# Side-chain replacements in a minibinder for a bacterial globin-sensor domain

A surface that mixes nonpolar and charged groups poses a chemical problem: a binder must cover the nonpolar parts without stripping water from charges that it cannot pair. The site considered here, on a bacterial globin-sensor domain-containing protein, is such a surface. It is largely helical, with glycine, methionine and aromatic residues lying among arginines and glutamines.

Target sequence: MSKVMDWPARFQEMIDFVGLTDDERQLIKDSGPIILGHVRKLTEGIYDQLLAYPESAQFFTTEDGERDEKRIEDNIQTMISWFRAAVTAPTNQGFIRYLVGISQMHANIPVHRPNNAPVAPRYVIGTISYYQTNLDEILHQQMADPELARRTCVAWNKWLLVMLELMLANYLLHDR

Starting minibinder, 77 residues: SLQDEKFAAADELERMFAEKDELRRREEEEGIELTPEEKKAKDKLQNAQDKYFQFLKLPFEELLSDENIKKIIKLVE

In silico complex, binder last:
């Protein structure tokens, strides 16, 4: 029997469970220009948070204990690219498999150098929470209609959690 | 299609990673000494995983290129 998960079915099950509608996916798409205009600064803020805690900071410091600025910039660009895809609220198998690949990478923490180790699952969760709360503030500041802002924030909350579930899936499946 | 081959390769990589994790578990958690053949298989699977994770560090848009898709497919050959 195959050990391979039916990732598209799992993804759709989570979409259904949280009640992410096609209208809400459209709200996410409509907010894209606002989100993308802020994503670099938001991501810099996340790396400031990760660097403030010794356990997570080790993944972004050189052997001499200094900030690994090239690694941080590379990761910021990766997050910007991730958001460029995410604001289209995609449900295609290519995007689903990309999220699964991130999950596999996070779950397979190498025992070698810390600067190659994936971020621990609690920091993935914290990063999503950071984006969620800061996107809420940005959308309410930038959108003239506060009810539209509220609905867009709800859509993003659901969407971020659908994506998070997939990005964490292999932590739970690792021992199987 | 090339996309279908990519998805099939991703499925095979998932099976390969599960096999590697089982060999690691037997050795590290159960104390079982792996045969030379099993050690060689574990190392080959680890190498494929390391290469795959390097691809995942690329921007998502670059992972969609035919060149990178073909490189991923080659990992399971």
């Amino acid at each position: 029997m195959s050990k391979v998960m039916d990732w598209p079915a799992r993804f759709q099950e989570m979409i259904d469970f949280v009640g992410l509608t096609d209208d809400e996916r459209q709200l996410i798409k409509d907010s894209g220009p606002i989100i993308l205009g802020h994503v670099r600064k938001l991501t810099e803020g996340i790396y400031d948070q990760l660097l403030a805690y010794p356990e997570s900071a080790q993944f972004f410091t050189t052997e001499d204990g200094e900030r690994d600025e090239k690694r941080i910039e590379d990761n910021i660009q990766t997050m910007i690219s991730w958001f460029r895809a995410a604001v289209t609220a995609p449900t295609n198998q290519g995007f689903i498999r990309y999220l699964v690949g991130i999950s596999q990478m996070h779950a397979n923490i190498p025992v070698h150098r810390p600067n190659n180790a994936p971020v621990a699952p609690r920091y993935v969760i914290g990063t999503i929470s950071y984006y969620q709360t800061n996107l809420d503030e940005i959308l309410h500041q930038q959108m003239a209609d506060p009810e539209l802002a509220r609905r867009t924030c709800v859509a993003w909350n659901k969407w971020l959690l659908v994506m998070l579930e997939l990005m964490l899936a292999n932590y739970l499946l690792h021992d199987r | 299609s090339l996309q279908d081959e990519k998805f099939a390769a991703a499925d095979e990589l998932e099976r390969m990673f599960a096999e590697k994790d089982e060999l690691r578990r037997r050795e590290e958690e159960e104390g079982i000494e792996l045969t030379p053949e099993e050690k060689k298989a574990k190392d080959k699977l680890q190498n494929a995983q390391d290469k795959y994770f390097q691809f995942l560090k690329l921007p998502f848009e670059e992972l969609l290129s035919d060149e990178n898709i073909k490189k991923i497919i080659k990992l399971v050959e």

All structures and outcomes below are computational predictions, untested by experiment. Each variant is made from, and compared with, the best design so far, called the template. Replacements are always in the binder, and target residues are identified as such.

## Leu56Phe and Lys57Gly

Replacing Leu56 with phenylalanine and Lys57 with glycine gives higher predicted affinity. Both positions lie in binder helix 2. Leu56 rests against target Gly101 and Met105, and phenylalanine keeps these contacts while also reaching target Tyr98 and Ile102. Position 57 only grazes target Thr78, before and after. Elsewhere, binder Glu14 loses a hydrogen bond to the backbone of target Met5, and binder Phe17 leaves target Gln104.

Glycine leaves an opening on a helix surface that a broad ring may cover well, although neither replacement is tested alone. This variant becomes the template.

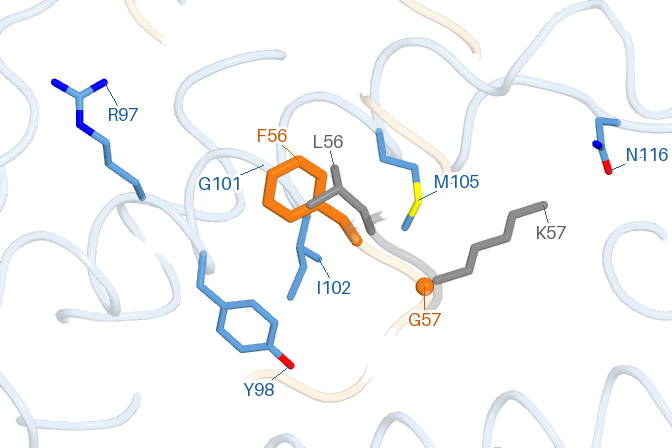
Leu56Phe and Lys57Gly, with old side chains in gray, new in orange, and target residues, including Tyr98, Gly101, Ile102 and Met105, in blue. Each close-up shows one of several predicted models, with close polar atoms joined by dashes; the text goes by what most predictions agree on, which may be fewer bonds.

## Phe7Glu and Gly57Phe

With Phe7Glu and Gly57Phe, predicted binding is reduced. In helix 1, Phe7 covers target Gln93, Gly94 and Arg97. Glutamate keeps the glutamine contact and forms a salt bridge with the arginine, but uncovers the glycine. Phe57 meets target Met105, binder Glu14 gains a hydrogen bond to target Gln104, and binder Asp50 touches target Val111. These gains may fail to repay the loss of the ring at position 7, but either replacement could be responsible.

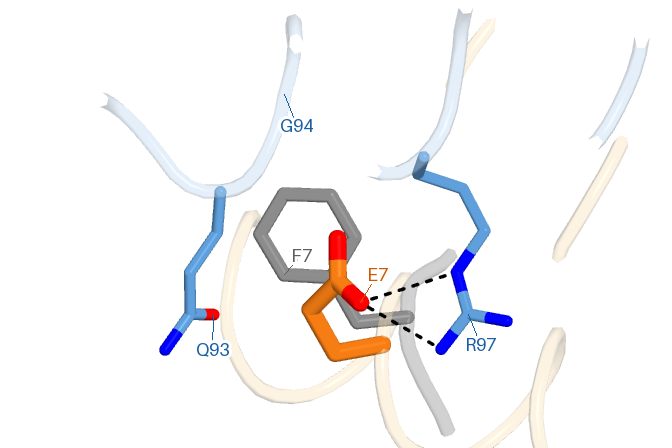
Phe7Glu beside target Gln93, Gly94 and Arg97.

## Phe60Ile

Phe60Ile makes predicted affinity much lower. From helix 3, Phe60 fits against target Ala85, Gly94, Phe95 and Tyr98, whereas the isoleucine variant cannot be placed reliably on the target. Isoleucine is hydrophobic too, but smaller and branched near the backbone, which suggests that this patch selects for size and shape.

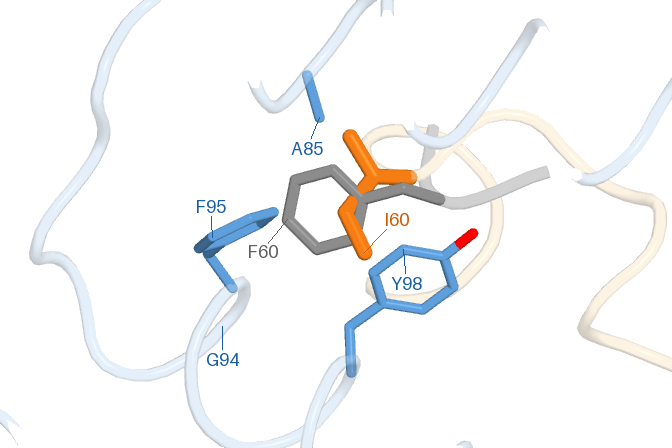
Phe60Ile among target Ala85, Gly94, Phe95 and Tyr98.

## Phe60Leu

With leucine at position 60, the modelled interface deteriorates sharply. Leu60 still packs against target Tyr98 but no longer against target Ala85, Gly94 or Phe95. Its backbone hydrogen-bonds to target Ser81, and binder Glu14 regains its bond to target Met5. These polar additions apparently cannot substitute for the lost nonpolar packing.

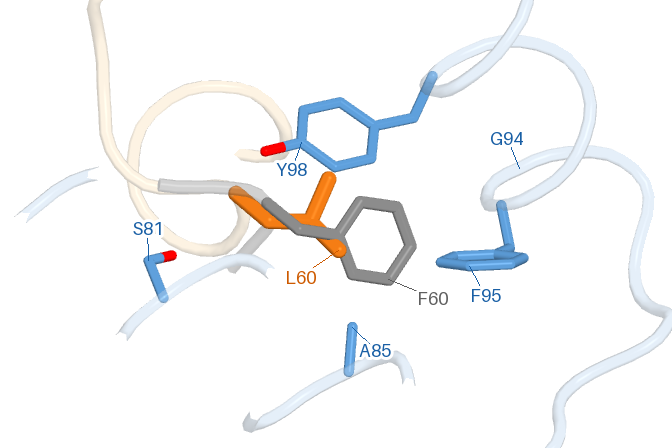
Phe60Leu with target Ser81, Ala85, Gly94, Phe95 and Tyr98.

## Gln46Asp, Phe53Tyr and Phe60Pro

Combining Gln46Asp, Phe53Tyr and Phe60Pro greatly reduces predicted binding, and no dependable complex emerges. In the template's helix 2, Gln46 has no lasting target contact, while Phe53 lies against target Gln104, Met105 and Asn108. Proline removes the ring at position 60 and constrains the backbone, a plausible cause that cannot be separated from the other changes.

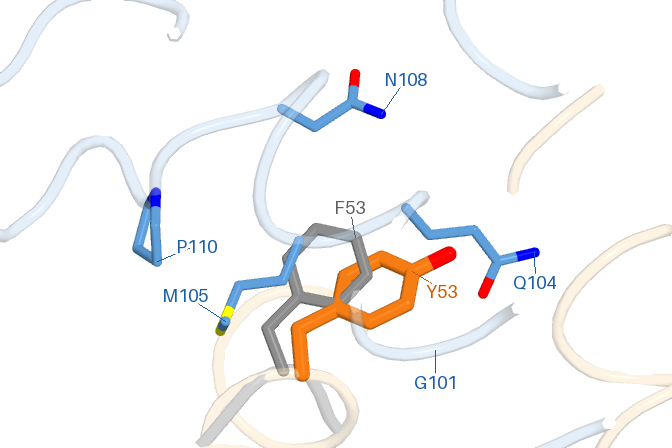
Phe53Tyr, laid onto the template's pose, near target Gln104, Met105 and Asn108.

## Phe7Glu, Ala18Glu and Phe60Val

For Phe7Glu, Ala18Glu and Phe60Val together, predicted affinity is far lower, and the binder's position is uncertain. Ala18, in helix 1, merely brushes target Ser2 in the template. The other replacements remove both rings that adjoin target Gly94, probably leaving that region poorly covered.

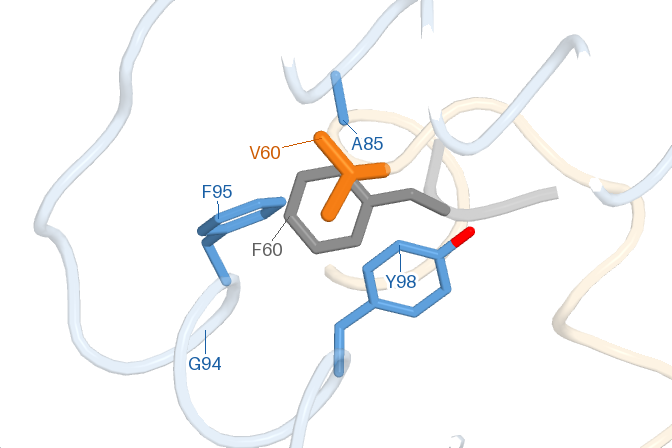
Phe60Val facing target Ala85, Gly94, Phe95 and Tyr98.

## Phe7Asp, Phe53Tyr and Phe60Val

The variant carrying Phe7Asp, Phe53Tyr and Phe60Val shows strongly reduced predicted binding and has no well-defined placement. Aspartate is short and charged, and valine has little reach, so neither is likely to reproduce the packing of phenylalanine. The share of each replacement is unknown.

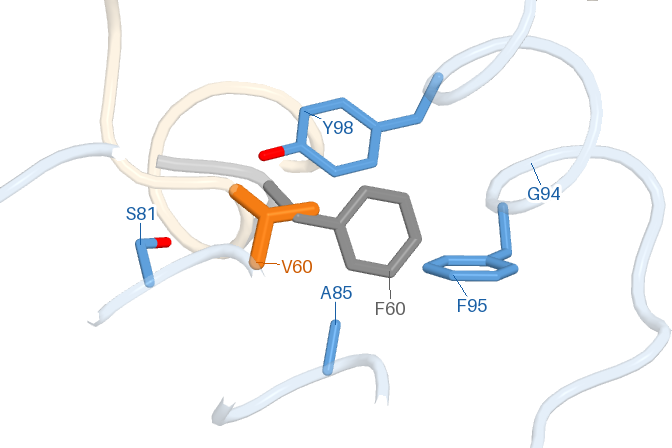
Phe60Val with target Ser81, Ala85, Gly94, Phe95 and Tyr98.

## Phe53Tyr

Phe53Tyr alone lowers predicted affinity. Tyrosine touches target Gln104, Met105 and Asn108 just as phenylalanine does, so the contacts do not explain the difference. One possibility is that the added hydroxyl gives up water without finding a hydrogen-bond partner.

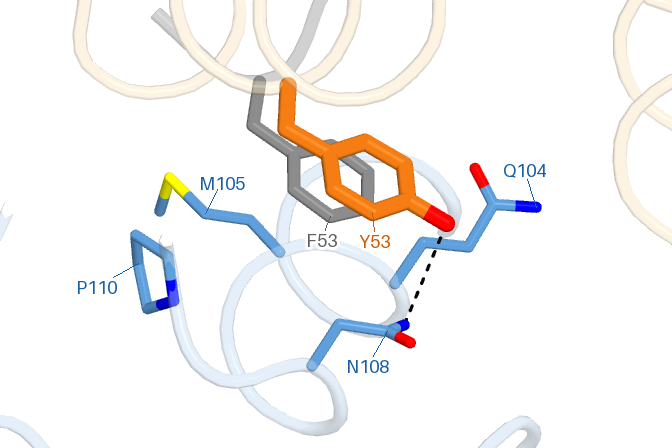
Phe53Tyr beside target Gln104, Met105, Asn108 and Pro110.

## Tyr52Ser and Phe53Arg

When Tyr52Ser accompanies Phe53Arg, the modelled interface deteriorates severely, leaving no reliable arrangement. Tyr52 in helix 2 makes only marginal contact with target Gln104, though it might support the binder's own fold. Arginine at position 53 puts a flexible, charged group where a ring covered target Met105. Either change could contribute.

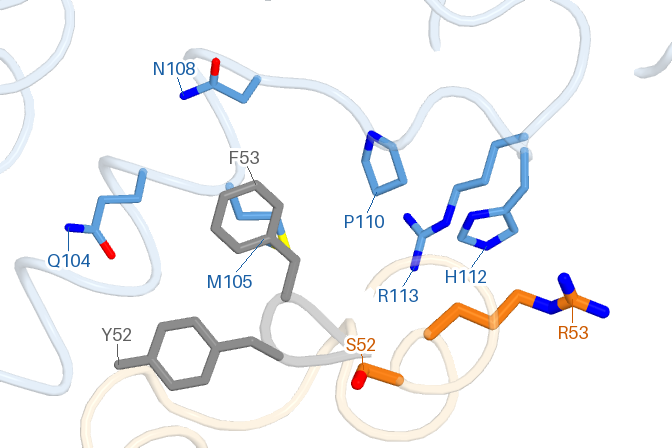
Tyr52Ser and Phe53Arg, laid onto the template's pose, near target Gln104, Met105, Asn108 and Arg113.

## Glu14Tyr

After Glu14Tyr, predicted binding is greatly reduced. In helix 1 of the template, Glu14 lies against target Trp7 and hydrogen-bonds to it; with tyrosine, the binder finds no convincing position. A carboxylate is a good acceptor for an indole NH, and the bulkier phenol probably cannot match its geometry.

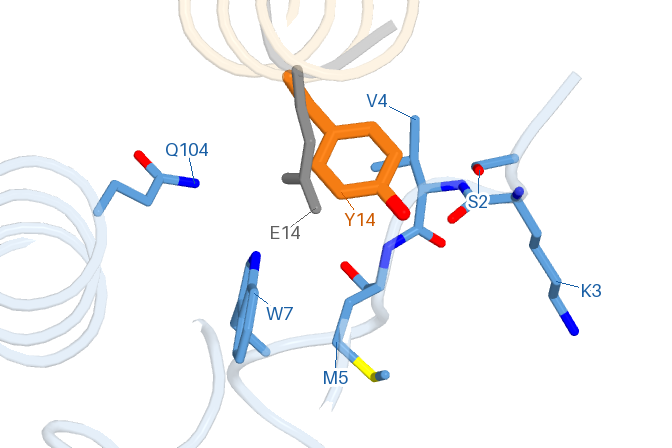
Glu14Tyr, laid onto the template's pose, near target Val4, Met5 and Trp7.

## Glu61Val

Glu61Val gives much lower predicted affinity. Glu61, in helix 3, forms a salt bridge with target Arg84, which valine cannot do, and the variant's docking is uncertain. The charge pair thus appears important, although valine's weak preference for helices may also matter.

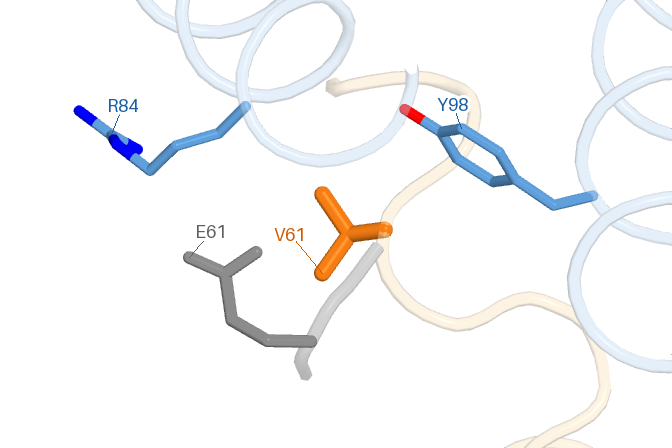
Glu61Val, laid onto the template's pose, with target Arg84 and Tyr98.

## Phe53Tyr and Phe60Val

Pairing Phe53Tyr with Phe60Val sharply reduces predicted binding and yields no trustworthy complex. Phe53Tyr alone costs less, so the further decline points to valine, presumably too short to fill the patch around target Phe95 and Tyr98.

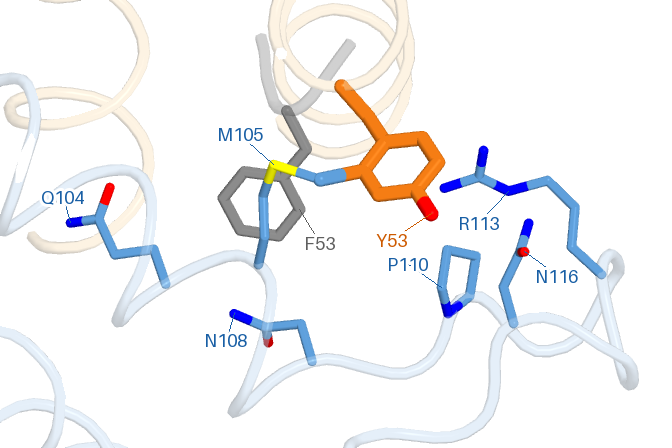
Phe53Tyr near target Gln104, Met105, Asn108 and Pro110.

## Glu14Leu, Phe56His and Gly57Glu

With Glu14Leu, Phe56His and Gly57Glu, predicted affinity is far lower and the binding mode is unresolved. Leucine's side chain cannot hydrogen-bond to target Trp7, histidine brings polarity to the surface around target Ile102, and glutamate adds a neighboring charge. Any of these could be costly.

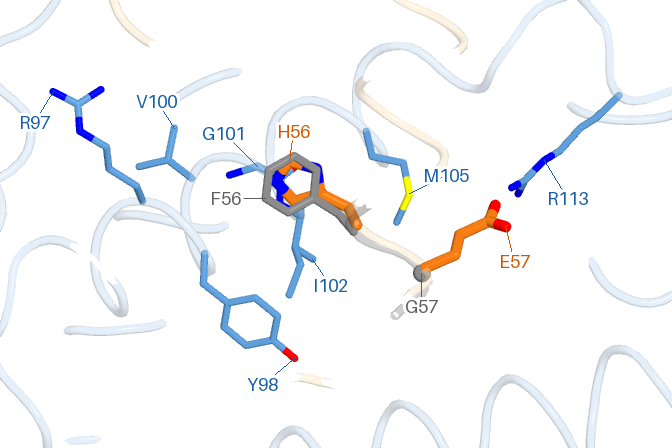
Phe56His and Gly57Glu, laid onto the template's pose, near target Tyr98, Gly101, Ile102 and Met105.

## Ala10Glu

With Ala10Glu, the modelled interface improves. Alanine at this helix 1 position scarcely reaches target Arg97, whereas glutamate lies along it and forms a salt bridge. The backbone of binder Phe7 also gains a hydrogen bond to that arginine, and binder Glu14 recovers its bond to the backbone of target Met5.

Unlike Phe7Glu, this replacement pairs with the arginine without sacrificing a ring, which may explain its benefit. The new template carries Glu10, Phe56 and Gly57.

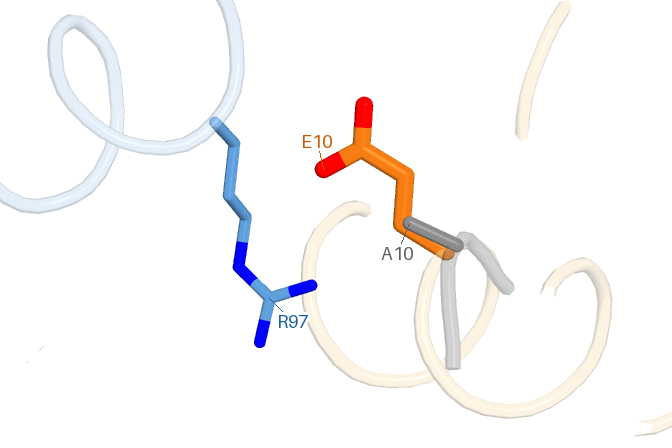
Ala10Glu beside target Arg97.

## Phe53Tyr, Pro59Thr and Glu61Lys

Introducing Phe53Tyr, Pro59Thr and Glu61Lys leaves predicted binding much reduced. Tyr53 keeps the partners of phenylalanine, and Thr59, in a loop, meets target Ser81 more fully than proline does. Lys61, however, has no stable target contact, and the backbone bond from binder Phe7 to target Arg97 disappears. Losing the salt bridge to target Arg84 is a likely contributor, consistent with Glu61Val, although Phe53Tyr carries its own penalty.

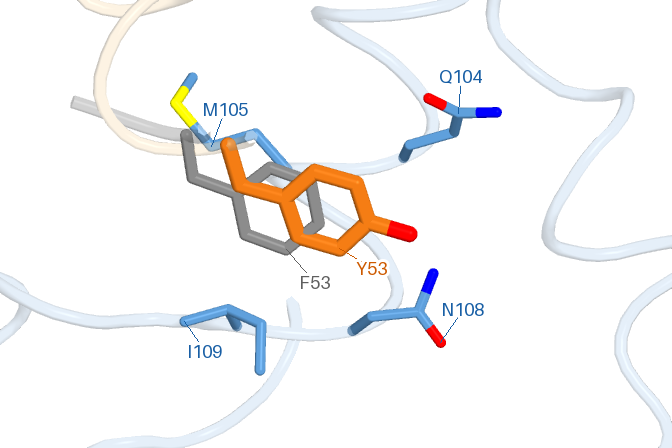
Phe53Tyr with target Gln104, Met105, Asn108 and Ile109.

## Glu10His

Glu10His lowers predicted affinity steeply. Glu10 pairs with target Arg97, but the histidine variant has no reliable placement. Histidine is mostly neutral and cannot supply that salt bridge. Since neutral alanine does support a modelled complex, the ring's bulk may be a further problem.

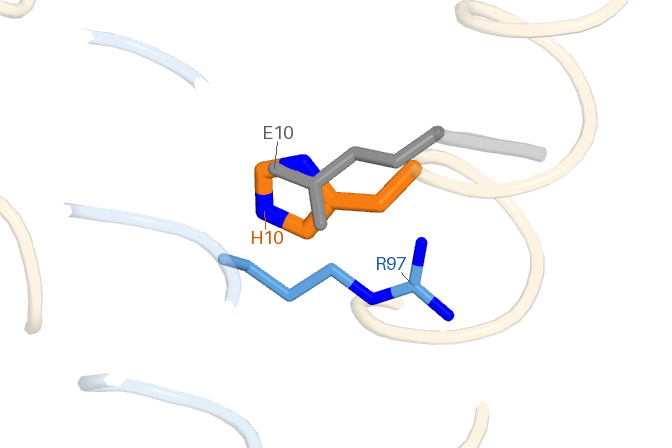
Glu10His beside target Arg97.

## Asp43Glu, Gly57Lys and Lys71Ala

With Asp43Glu, Gly57Lys and Lys71Ala, predicted binding is improved. Gly57 has no persistent contact in the template, while the restored lysine leans on target Met105, probably through its methylene groups. Positions 43, in helix 2, and 71, in helix 4, make no steady target contact before or after. The gain could reflect the new packing or more stable helices, and no single replacement can be credited. All three are retained.

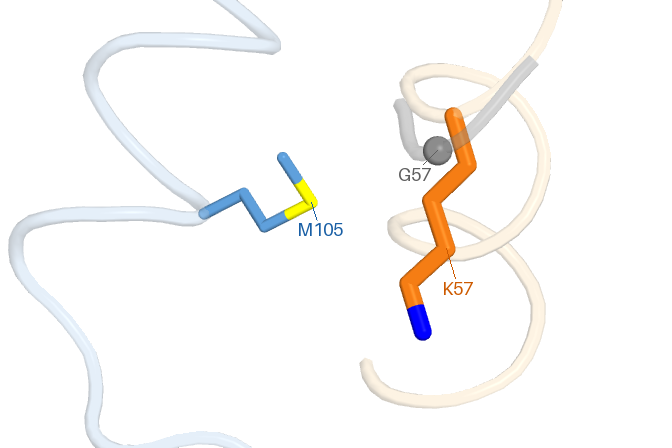
Gly57Lys beside target Met105.

## The resulting design

This last variant is the best overall, with a confidently modelled interface and much higher predicted affinity than the starting design. Its net replacements are Ala10Glu, Asp43Glu, Leu56Phe and Lys71Ala, since position 57 has returned to lysine.

Final sequence: SLQDEKFAAEDELERMFAEKDELRRREEEEGIELTPEEKKAKEKLQNAQDKYFQFFKLPFEELLSDENIKAIIKLVE

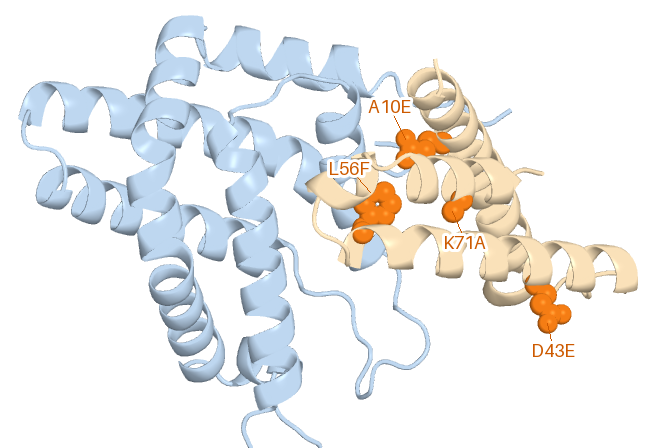
The final complex, with the target pale blue, the binder pale orange, and side chains that differ from the start as orange spheres.

## What this target wants from a binder

The predictions favor phenylalanines over the target's nonpolar surface. The evidence is strongest at binder position 60, against target Ala85, Gly94, Phe95 and Tyr98, and at position 53, against target Gln104, Met105 and Asn108. Binder Phe56 and Phe7 cover target Gly101 and Gly94 respectively, though their support comes only from combined replacements.

Around these rings, the predictions favor glutamates: at position 10 for target Arg97, which binder Asp11 also engages, at 14 for target Trp7 and the Met5 backbone, and at 61 for target Arg84.

They disfavor smaller aliphatic residues at position 60, even an added hydroxyl at 53, and the loss of any of those glutamates. In these models, a new salt bridge serves best when the existing aromatic packing stays intact.